The starting design is a 124-residue nanobody that sits against a strand and a helix of its target, a polyketide cyclase/dehydrase and lipid transport protein from Actinomycetes (possibly one domain of it). All structures and binding effects here are model predictions, not experimental findings.

Target sequence: MQDVEVRRHVAAPVERVWELATDLEGAPRVVSGIESVEVLTPGPFAVGTRWRETRRIFGRSATEEMTVTAVEPHRSYTTEASGPGVRYVSGFAFAPSAGGGTDVTASFGAEPTTTVARVLGALTAPLGRRAIAKALAQDVADIATAAERG

Starting nanobody: QVQLVESGGGLVQAGDSLTLSCAASGRTYSIQYMGWFRQHPGKEREFVASISWSGSSTYYADSVKGRFTISRDDVKNMVYLQMNSLKPEDTAVYYCAATDIDADTTNADLYDYWGQGTQVTVSS

A model of the two together, with the target as the first chain:
């Protein structure tokens, strides 16, 4: 698995950060990398929640269907998506900081499910990891900015 | 580009303190985080500590938390690692590193700029 992990301190309570991070319908207004979100499963954010998330990457729109596969309320959640020969796993963790606020950890991994995808992933891994890290860092920074505004 | 120069390494006794310094020069406007990594003999580099360029956020590996303190001087473009209560297992080459990613990361390959390293040896 090709993993990227970024961390950021957010000067806001865990409950506020969690609310913003899990508000799927609000995400396009908060997260600059998200063009649109179509929620497929109404109801609260929980295991089994599904949505389509569209992002603009290098001038092209890309849409992925995301599924929540694990939730520990106000502590962490995991989402998964699938592409041709690849399974994507994302995670967010939230912990109260000793000095106040919230320490957010965000992670992303791509697990190739075919030999072809595994070889291609290995050949492009350093470039892909950096692009993913920047996107993930921006997502967390956007959530932090919104949470810190109150 | 960005140049990073470490200093302050040396041989000390267990329980001693040591301060490492890292001077950043060049196109420093692109730096978002600076950090310290260390490499034990025969091992890969491991994360030690990081600080945001603004100085508002600091992060530490569990193995050094409470003993090491990272800080910066924004006038001099310096980052410091104050290492207290040193143990023989802290023996390593310490590297200063910088990234333009606007978040902390423990992944060494996401840091673009590296110093040449400074040896810290802690004898029992």
């Amino acid at each position: 698995m090709q993993d990227v992990e970024v961390r950021r301190h957010v000067a806001a309570p865990v409950e506020r950060v969690w609310e913003l991070a899990t508000d799927l319908e609000g995400a396009p207004r908060v997260v600059s990398g998200i063009e649109s979100v179509e929620v497929l499963t109404p109801g609260p954010f929980a295991v089994g929640t599904r949505w389509r998330e569209t992002r603009r990457i290098f001038g092209r729109s890309a849409t992925e269907e995301m599924t929540v596969t694990a939730v520990e309320p106000h502590r962490s959640y995991t989402t998964e998506a699938s592409g041709p020969g690849v399974r994507y796993v994302s995670g967010f963790a939230f912990a109260p900081s000793a000095g106040g606020g919230t320490d957010v950890t965000a992670s992303f991994g791509a697990e190739p499910t075919t030999t072809v995808a595994r070889v291609l992933g290995a050949l492009t891994a350093p470039l892909g990891r950096r692009a993913i890290a920047k996107a993930l860092a921006q997502d967390v920074a956007d959530i932090a900015t919104a949470a810190e505004r109150g | 580009q960005v140049q990073l120069v470490e200093s302050g390494g040396g041989l000390v006794q267990a329980g001693d303190s040591l301060t490492l310094s890292c001077a950043a020069s060049g196109r420093t406007y692109s730096i978002q985080y600076m950090g310290w990594f260390r490499q034990h003999p025969g091992k890969e580099r491991e994360f030690v500590a990081s600080i945001s360029w603004s100085g508002s956020s600091t992060y530490y590996a569990d193995s050094v938390k409470g003993r090491f303190t990272i800080s910066r001087d924004d006038v001099k473009n310096m980052v410091y690692l104050q290492m207290n209560s040193l143990k023989p297992e802290d023996t390593a080459v310490y590297y200063c590193a910088a990234t333009d990613i606007d978040a902390d990361t423990t992944n060494a390959d996401l840091y673009d700029y590296w110093g040449q390293g400074t040896q810290v040896t802690v004898s029992s």

Residues are numbered sequentially along each chain, with no antibody numbering scheme. CDR3 supplies most of the interface. Along the strand, its Asp102 and Asp104 form salt bridges and backbone hydrogen bonds with target Arg8 and Arg7 respectively, and Thr105 bonds to the backbone of target Glu5. From CDR2, Tyr59 rests on target Arg7 and bonds to the His9 backbone.

On the helix, binder Asp100 pairs with target Arg130 and Lys134, Asp109 with Arg129, and Asp112 with Arg130. Binder Ile101, Ala103 and Leu110 add nonpolar packing.

## Step 1: D109T and D112W

If D109T and D112W were made, binding would probably be compromised. Binder Thr109 hydrogen-bonds to target Arg129 and Trp112 lies against Arg130, but both replace salt bridges. Binder Asp104 also loses its bridge to target Arg7, and Ala103 its contact with Ala137. Neutral contacts seem a poor exchange for charge pairing, and the start remains the running best.

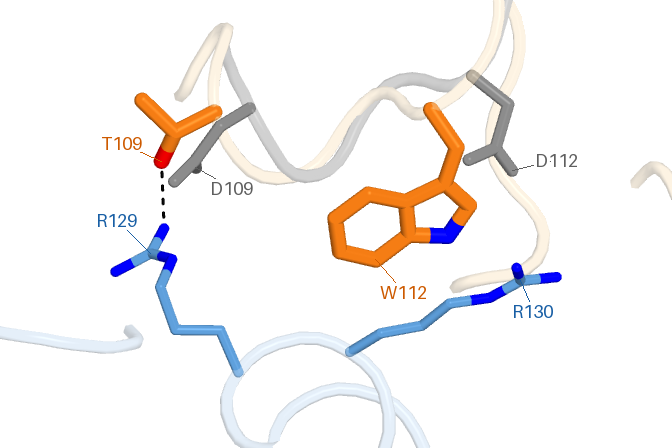
D109T and D112W beside target Arg129 and Arg130, with old side chains gray, new ones orange and target residues blue. In every panel, a dashed line is a polar contact in that particular model; the text follows the consensus of the predictions, so the two can differ.

## Step 2: D100Q and D109F

The predicted affinity conferred by D100Q and D109F trails that of the running best. Binder Gln100 has no lasting contact where aspartate bridged target Arg130 and Lys134. Phe109 leans on target Arg129 and Arg130 and makes a backbone hydrogen bond with the latter, which apparently cannot offset the lost charges.

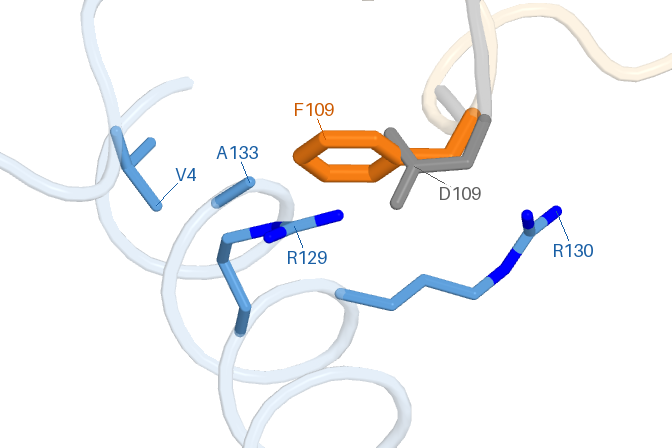
D109F near target Val4, Arg129, Arg130 and Ala133, with the old binder laid onto the new pose.

## Step 3: I101F and D104E

Of the running best and the I101F/D104E variant, the better predicted binder is the running best. The variant cannot be placed reliably, so its contacts are unknown. Both side chains grow, which might disturb the fit of binder Ile101 against target Lys134 or of Asp104 against Arg7.

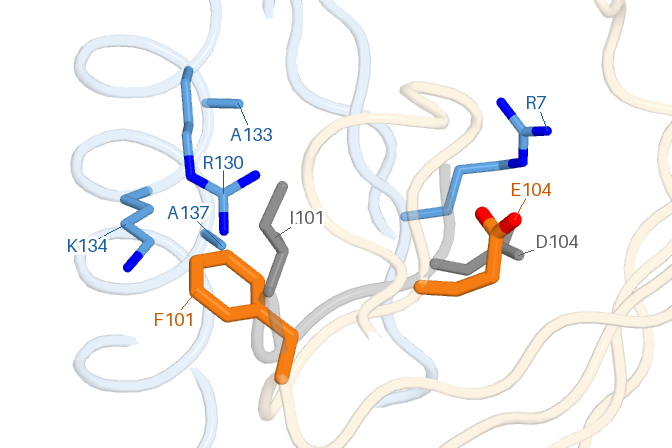
I101F and D104E with target Arg7, Arg130, Ala133, Lys134 and Ala137.

## Step 4: T106D

Checked in silico, T106D looks like a downgrade. Binder Thr106 only grazes target Arg7, and the variant has no dependable pose. An acid near an arginine sounds attractive, and the contacts do not explain the loss.

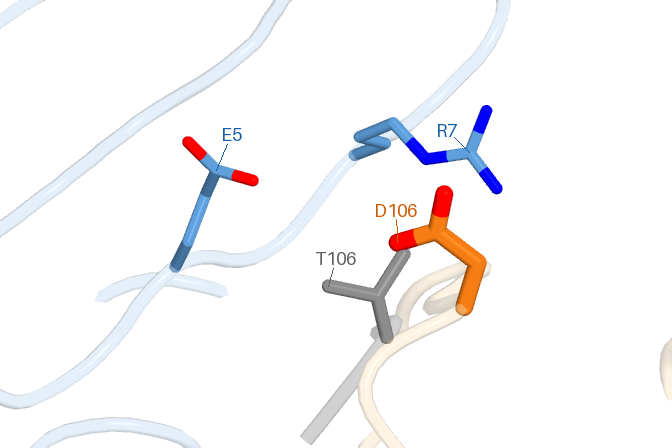
T106D beside target Glu5 and Arg7.

## Step 5: Y59S and L110P

With Y59S and L110P, binding would probably be severely compromised. No trustworthy pose emerges. Serine is likely too short to copy binder Tyr59 at target Arg7 and His9, while proline constrains the loop and removes the leucine that covers target Arg129, Arg130 and Ala133. Either could be responsible.

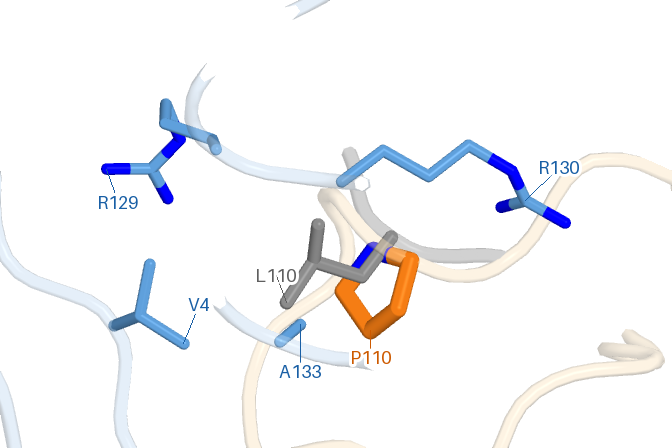
L110P near target Val4, Arg129, Arg130 and Ala133, with the variant laid onto the earlier design's pose.

## Step 6: Y59I and D102F

The computed affinity with Y59I and D102F falls far behind that of the running best. The variant's placement is uncertain. Isoleucine lacks the ring and hydroxyl of binder Tyr59, and phenylalanine puts hydrophobic bulk where Asp102 paired with target Arg8, but their effects cannot be separated.

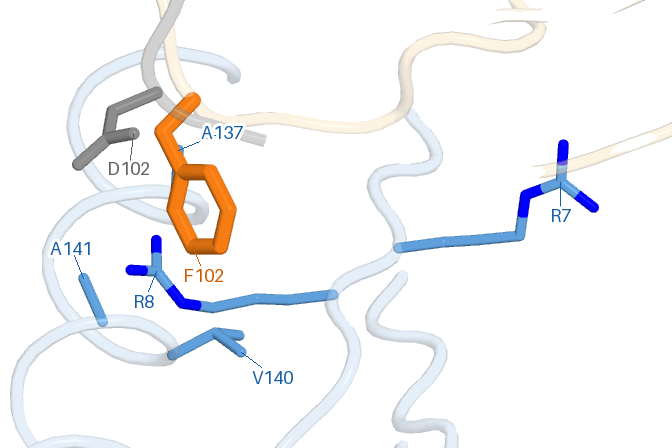
D102F near target Arg7, Arg8, Ala137 and Ala141, with the variant laid onto the earlier design's pose.

## Step 7: T105R and T106K

Between the running best and the T105R/T106K variant, the prediction strongly favors the running best. The variant finds no convincing position. Long, positive side chains may be repelled by target Arg7 and Arg8, and may also disrupt the bond from binder Thr105 to the target Glu5 backbone.

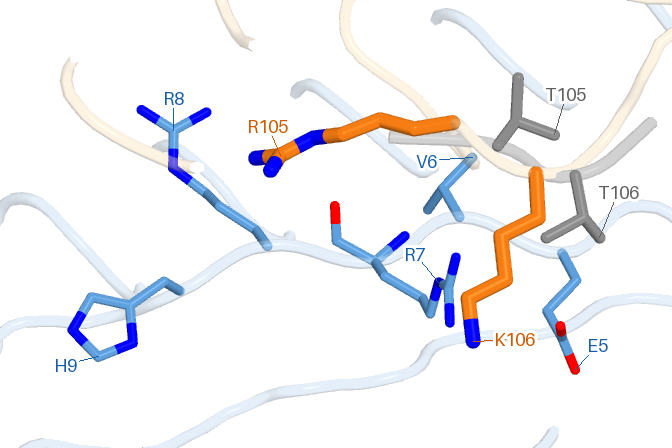
T105R and T106K along target Glu5 to His9, with the variant laid onto the earlier design's pose.

## Step 8: Y59Q and T105H

In silico, Y59Q with T105H looks like a major downgrade. Again the pose is unreliable. Both new residues are polar, but polarity alone may not reproduce the hydrogen bonds from binder Tyr59 and Thr105 to the target backbone, which depend on length and angle.

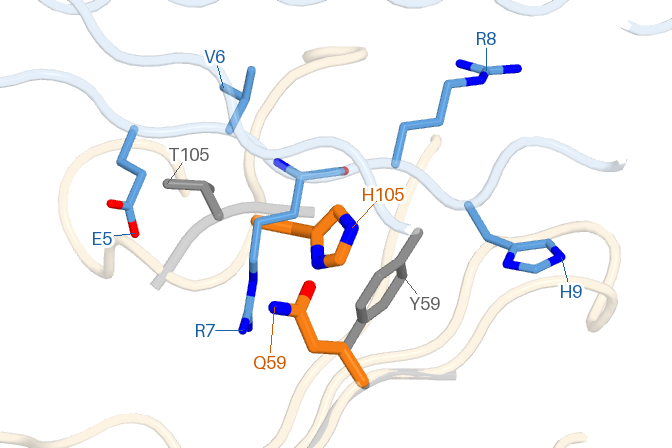
Y59Q and T105H along target Glu5 to His9, with the variant laid onto the earlier design's pose.

## Step 9: N107Q

If N107Q were made, binding would probably be greatly improved. Binder Asn107 only brushes target Asp3, Glu5 and Arg129. Glutamine, one methylene longer, hydrogen-bonds to the backbone of Asp3 and Glu5, packs against Val4 and Glu5, and also bonds to Arg129. The extra reach appears to let one amide engage both strand and helix. This variant becomes the running best.

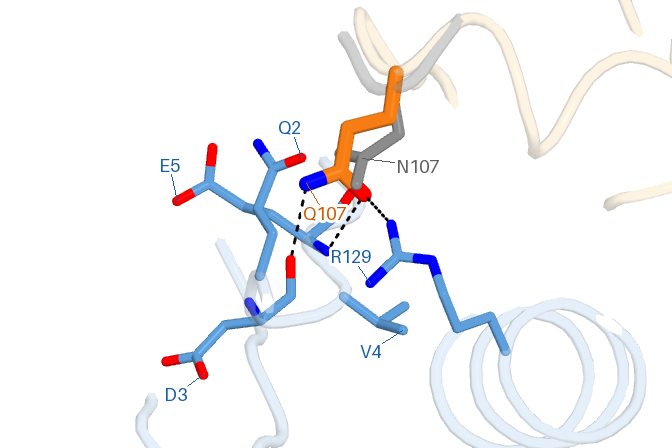
N107Q among target Asp3, Val4, Glu5 and Arg129.

## Step 10: Q107I

The modelled affinity conferred by Q107I is far below that of the running best. Binder Ile107 still touches target Val4 and Glu5 but makes none of glutamine's hydrogen bonds. Packing alone seems insufficient here, so Gln107 stays.

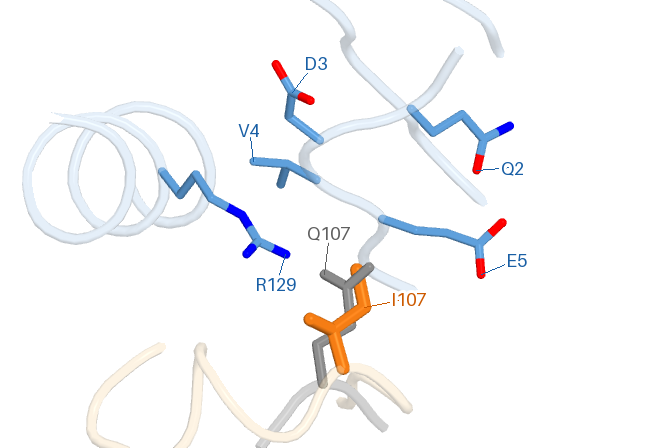
Q107I beside target Asp3, Val4, Glu5 and Arg129.

## Step 11: D102E and Y111H

Of the running best and the D102E/Y111H variant, the better predicted binder is the variant. Binder Glu102 keeps the backbone hydrogen bond with target Arg8 but loses the salt bridge. His111 has no stable contact where tyrosine skimmed target Arg130, and Gln107 stops packing against target Glu5. These contacts do not explain the gain, and neither mutation can be credited alone. Both carry forward in the new running best.

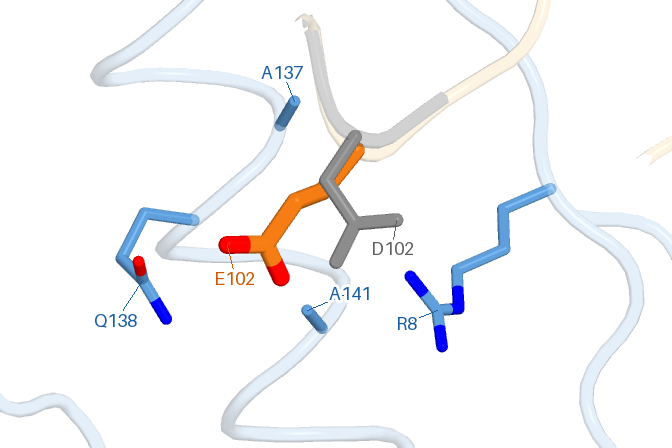
D102E with target Arg8, Ala137, Gln138 and Ala141.

## Step 12: S57R and I101G

Modelled together, S57R and I101G look like a steep downgrade. Binder Ser57 hardly reaches target His9, whereas arginine packs against it, hydrogen-bonds to it and to target Ser97, and pairs with target Asp103. However, Gly101 gives up isoleucine's packing on target Ala133 and Lys134, and binder Asp100 loses its bridge to Arg130. A loosened hold on the helix may outweigh the new CDR2 contacts.

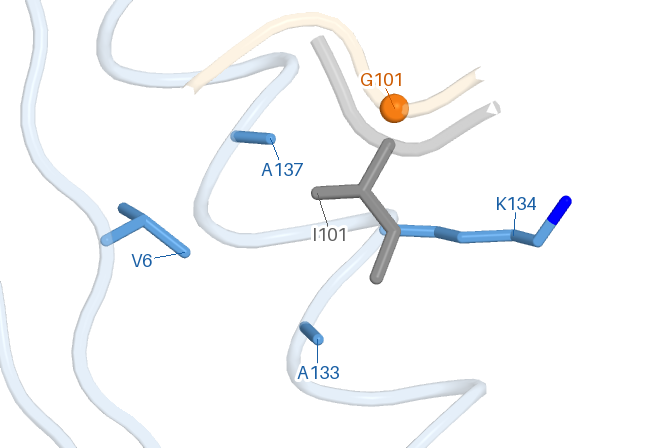
I101G near target Val6, Ala133, Lys134 and Ala137.

## Step 13: Q107P

With Q107P, binding would probably be badly compromised. Proline cannot donate hydrogen bonds and makes only glancing contact with target Glu5, so glutamine's network disappears. Binder Thr105 also loses its bond to the Glu5 backbone, and new packing of Glu102 on target Ala141 seems small compensation.

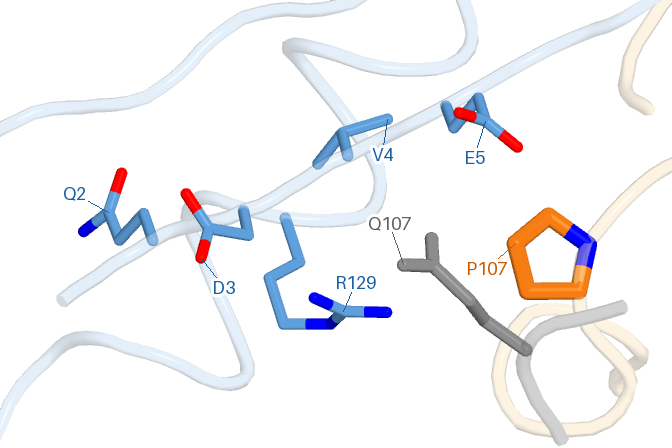
Q107P beside target Asp3, Val4, Glu5 and Arg129.

## Step 14: Q107F

The expected affinity with Q107F trails that of the running best. Binder Phe107 packs against target Val4 and Glu5 but drops the hydrogen bonds to Asp3, Glu5 and Arg129. The penalty is milder than for isoleucine or proline, perhaps because the ring covers more surface.

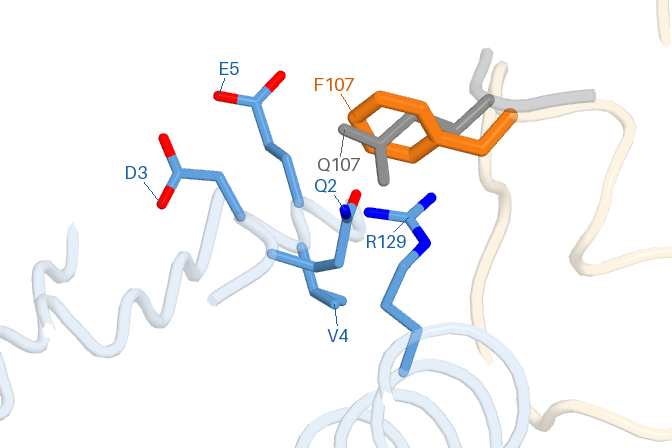
Q107F beside target Asp3, Val4, Glu5 and Arg129.

## Step 15: L110D

Of the running best and the L110D variant, the running best is predicted to bind much better. Binder Asp110 gains a salt bridge with target Arg129 and a backbone hydrogen bond with Arg130, and Glu102 now touches Ala141. Yet leucine's packing is gone, and binder Ile101, Thr105 and Gln107 lose contacts with target Ala133, Glu5 and Asp3 respectively. Despite the nearby positive charges, this spot seems to need a nonpolar side chain that helps seat the loop.

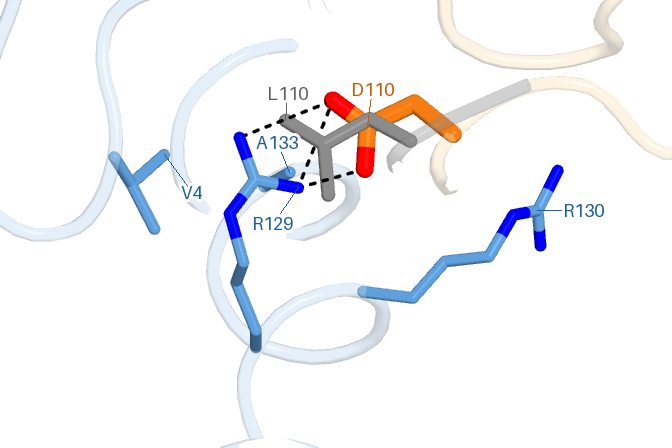
L110D with target Val4, Arg129, Arg130 and Ala133.

## Step 16: E102D and Q107N

Checked in silico, E102D with Q107N looks like a large downgrade. These reversions leave Y111H as the only difference from the start. Binder Asp102 regains its salt bridge with target Arg8, but Asn107 barely reaches target Asp3 and Glu5. Given step 9, the shorter amide is the likelier cause.

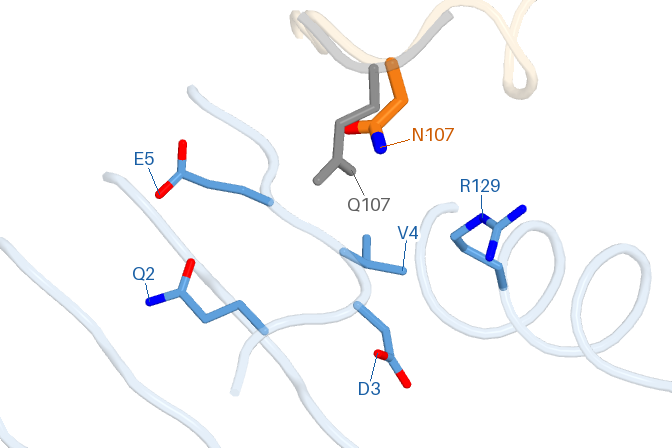
Q107N beside target Asp3, Val4, Glu5 and Arg129.

## Step 17: D109Y

If D109Y were made, binding would probably suffer greatly. Binder Tyr109 trades the salt bridge with target Arg129 for packing against it and a hydrogen bond to the Asp3 backbone. Binder Gln107 and Leu110 both lose their contacts with Arg129, although Glu102 picks up target Ala141. The acid may help hold that arginine where its neighbors can use it.

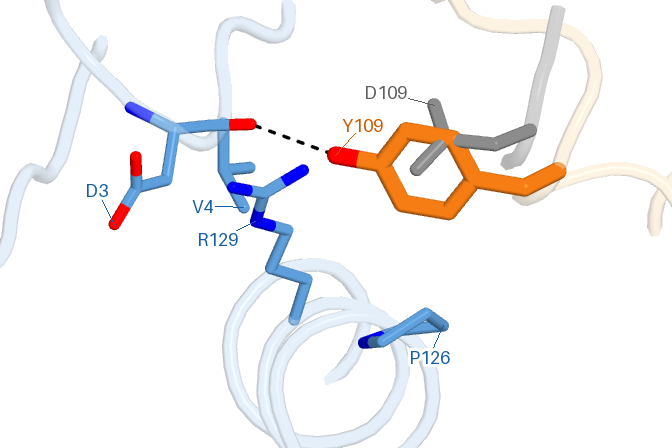
D109Y with target Asp3, Val4, Pro126 and Arg129.

## The resulting design

The best design overall comes from step 11 and carries D102E, N107Q and Y111H. It is predicted to bind far better than the start, with a confidently modelled interface.

Final nanobody: QVQLVESGGGLVQAGDSLTLSCAASGRTYSIQYMGWFRQHPGKEREFVASISWSGSSTYYADSVKGRFTISRDDVKNMVYLQMNSLKPEDTAVYYCAATDIEADTTQADLHDYWGQGTQVTVSS

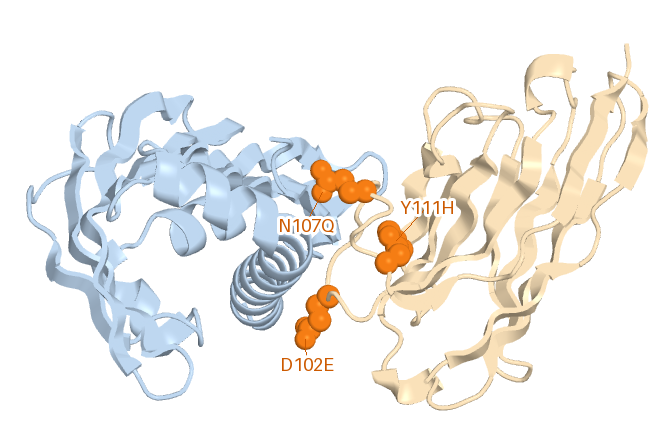
The whole final complex, with the target pale blue, the binder pale orange and side chains that differ from the start as orange spheres.

## What the target wants

The predictions favor a binder that hydrogen-bonds along the target's strand while meeting its positive helix with both acids and nonpolar packing. The clearest preference is for glutamine at binder position 107, long and polar enough to link target Asp3 and Glu5 with Arg129. Asparagine, isoleucine, phenylalanine and proline all fare worse.

On the helix, the favored design keeps binder Asp100, Asp109 and Asp112 facing target Arg129, Arg130 and Lys134, with Ile101 and Leu110 packed alongside. On the strand, it holds target Glu5 to His9 through Tyr59, Glu102, Ala103, Asp104 and Thr105. Evidence is strongest for positions 107, 109 and 110, which are tested singly. The others change only in pairs, and Ala103 never changes.

The predictions argue against neutralizing the helix-facing acids, stripping away nonpolar packing, putting proline at 107 or 110, or adding charge at 105 and 106. A new salt bridge appears to be a poor bargain when it costs the contacts that seat the loop.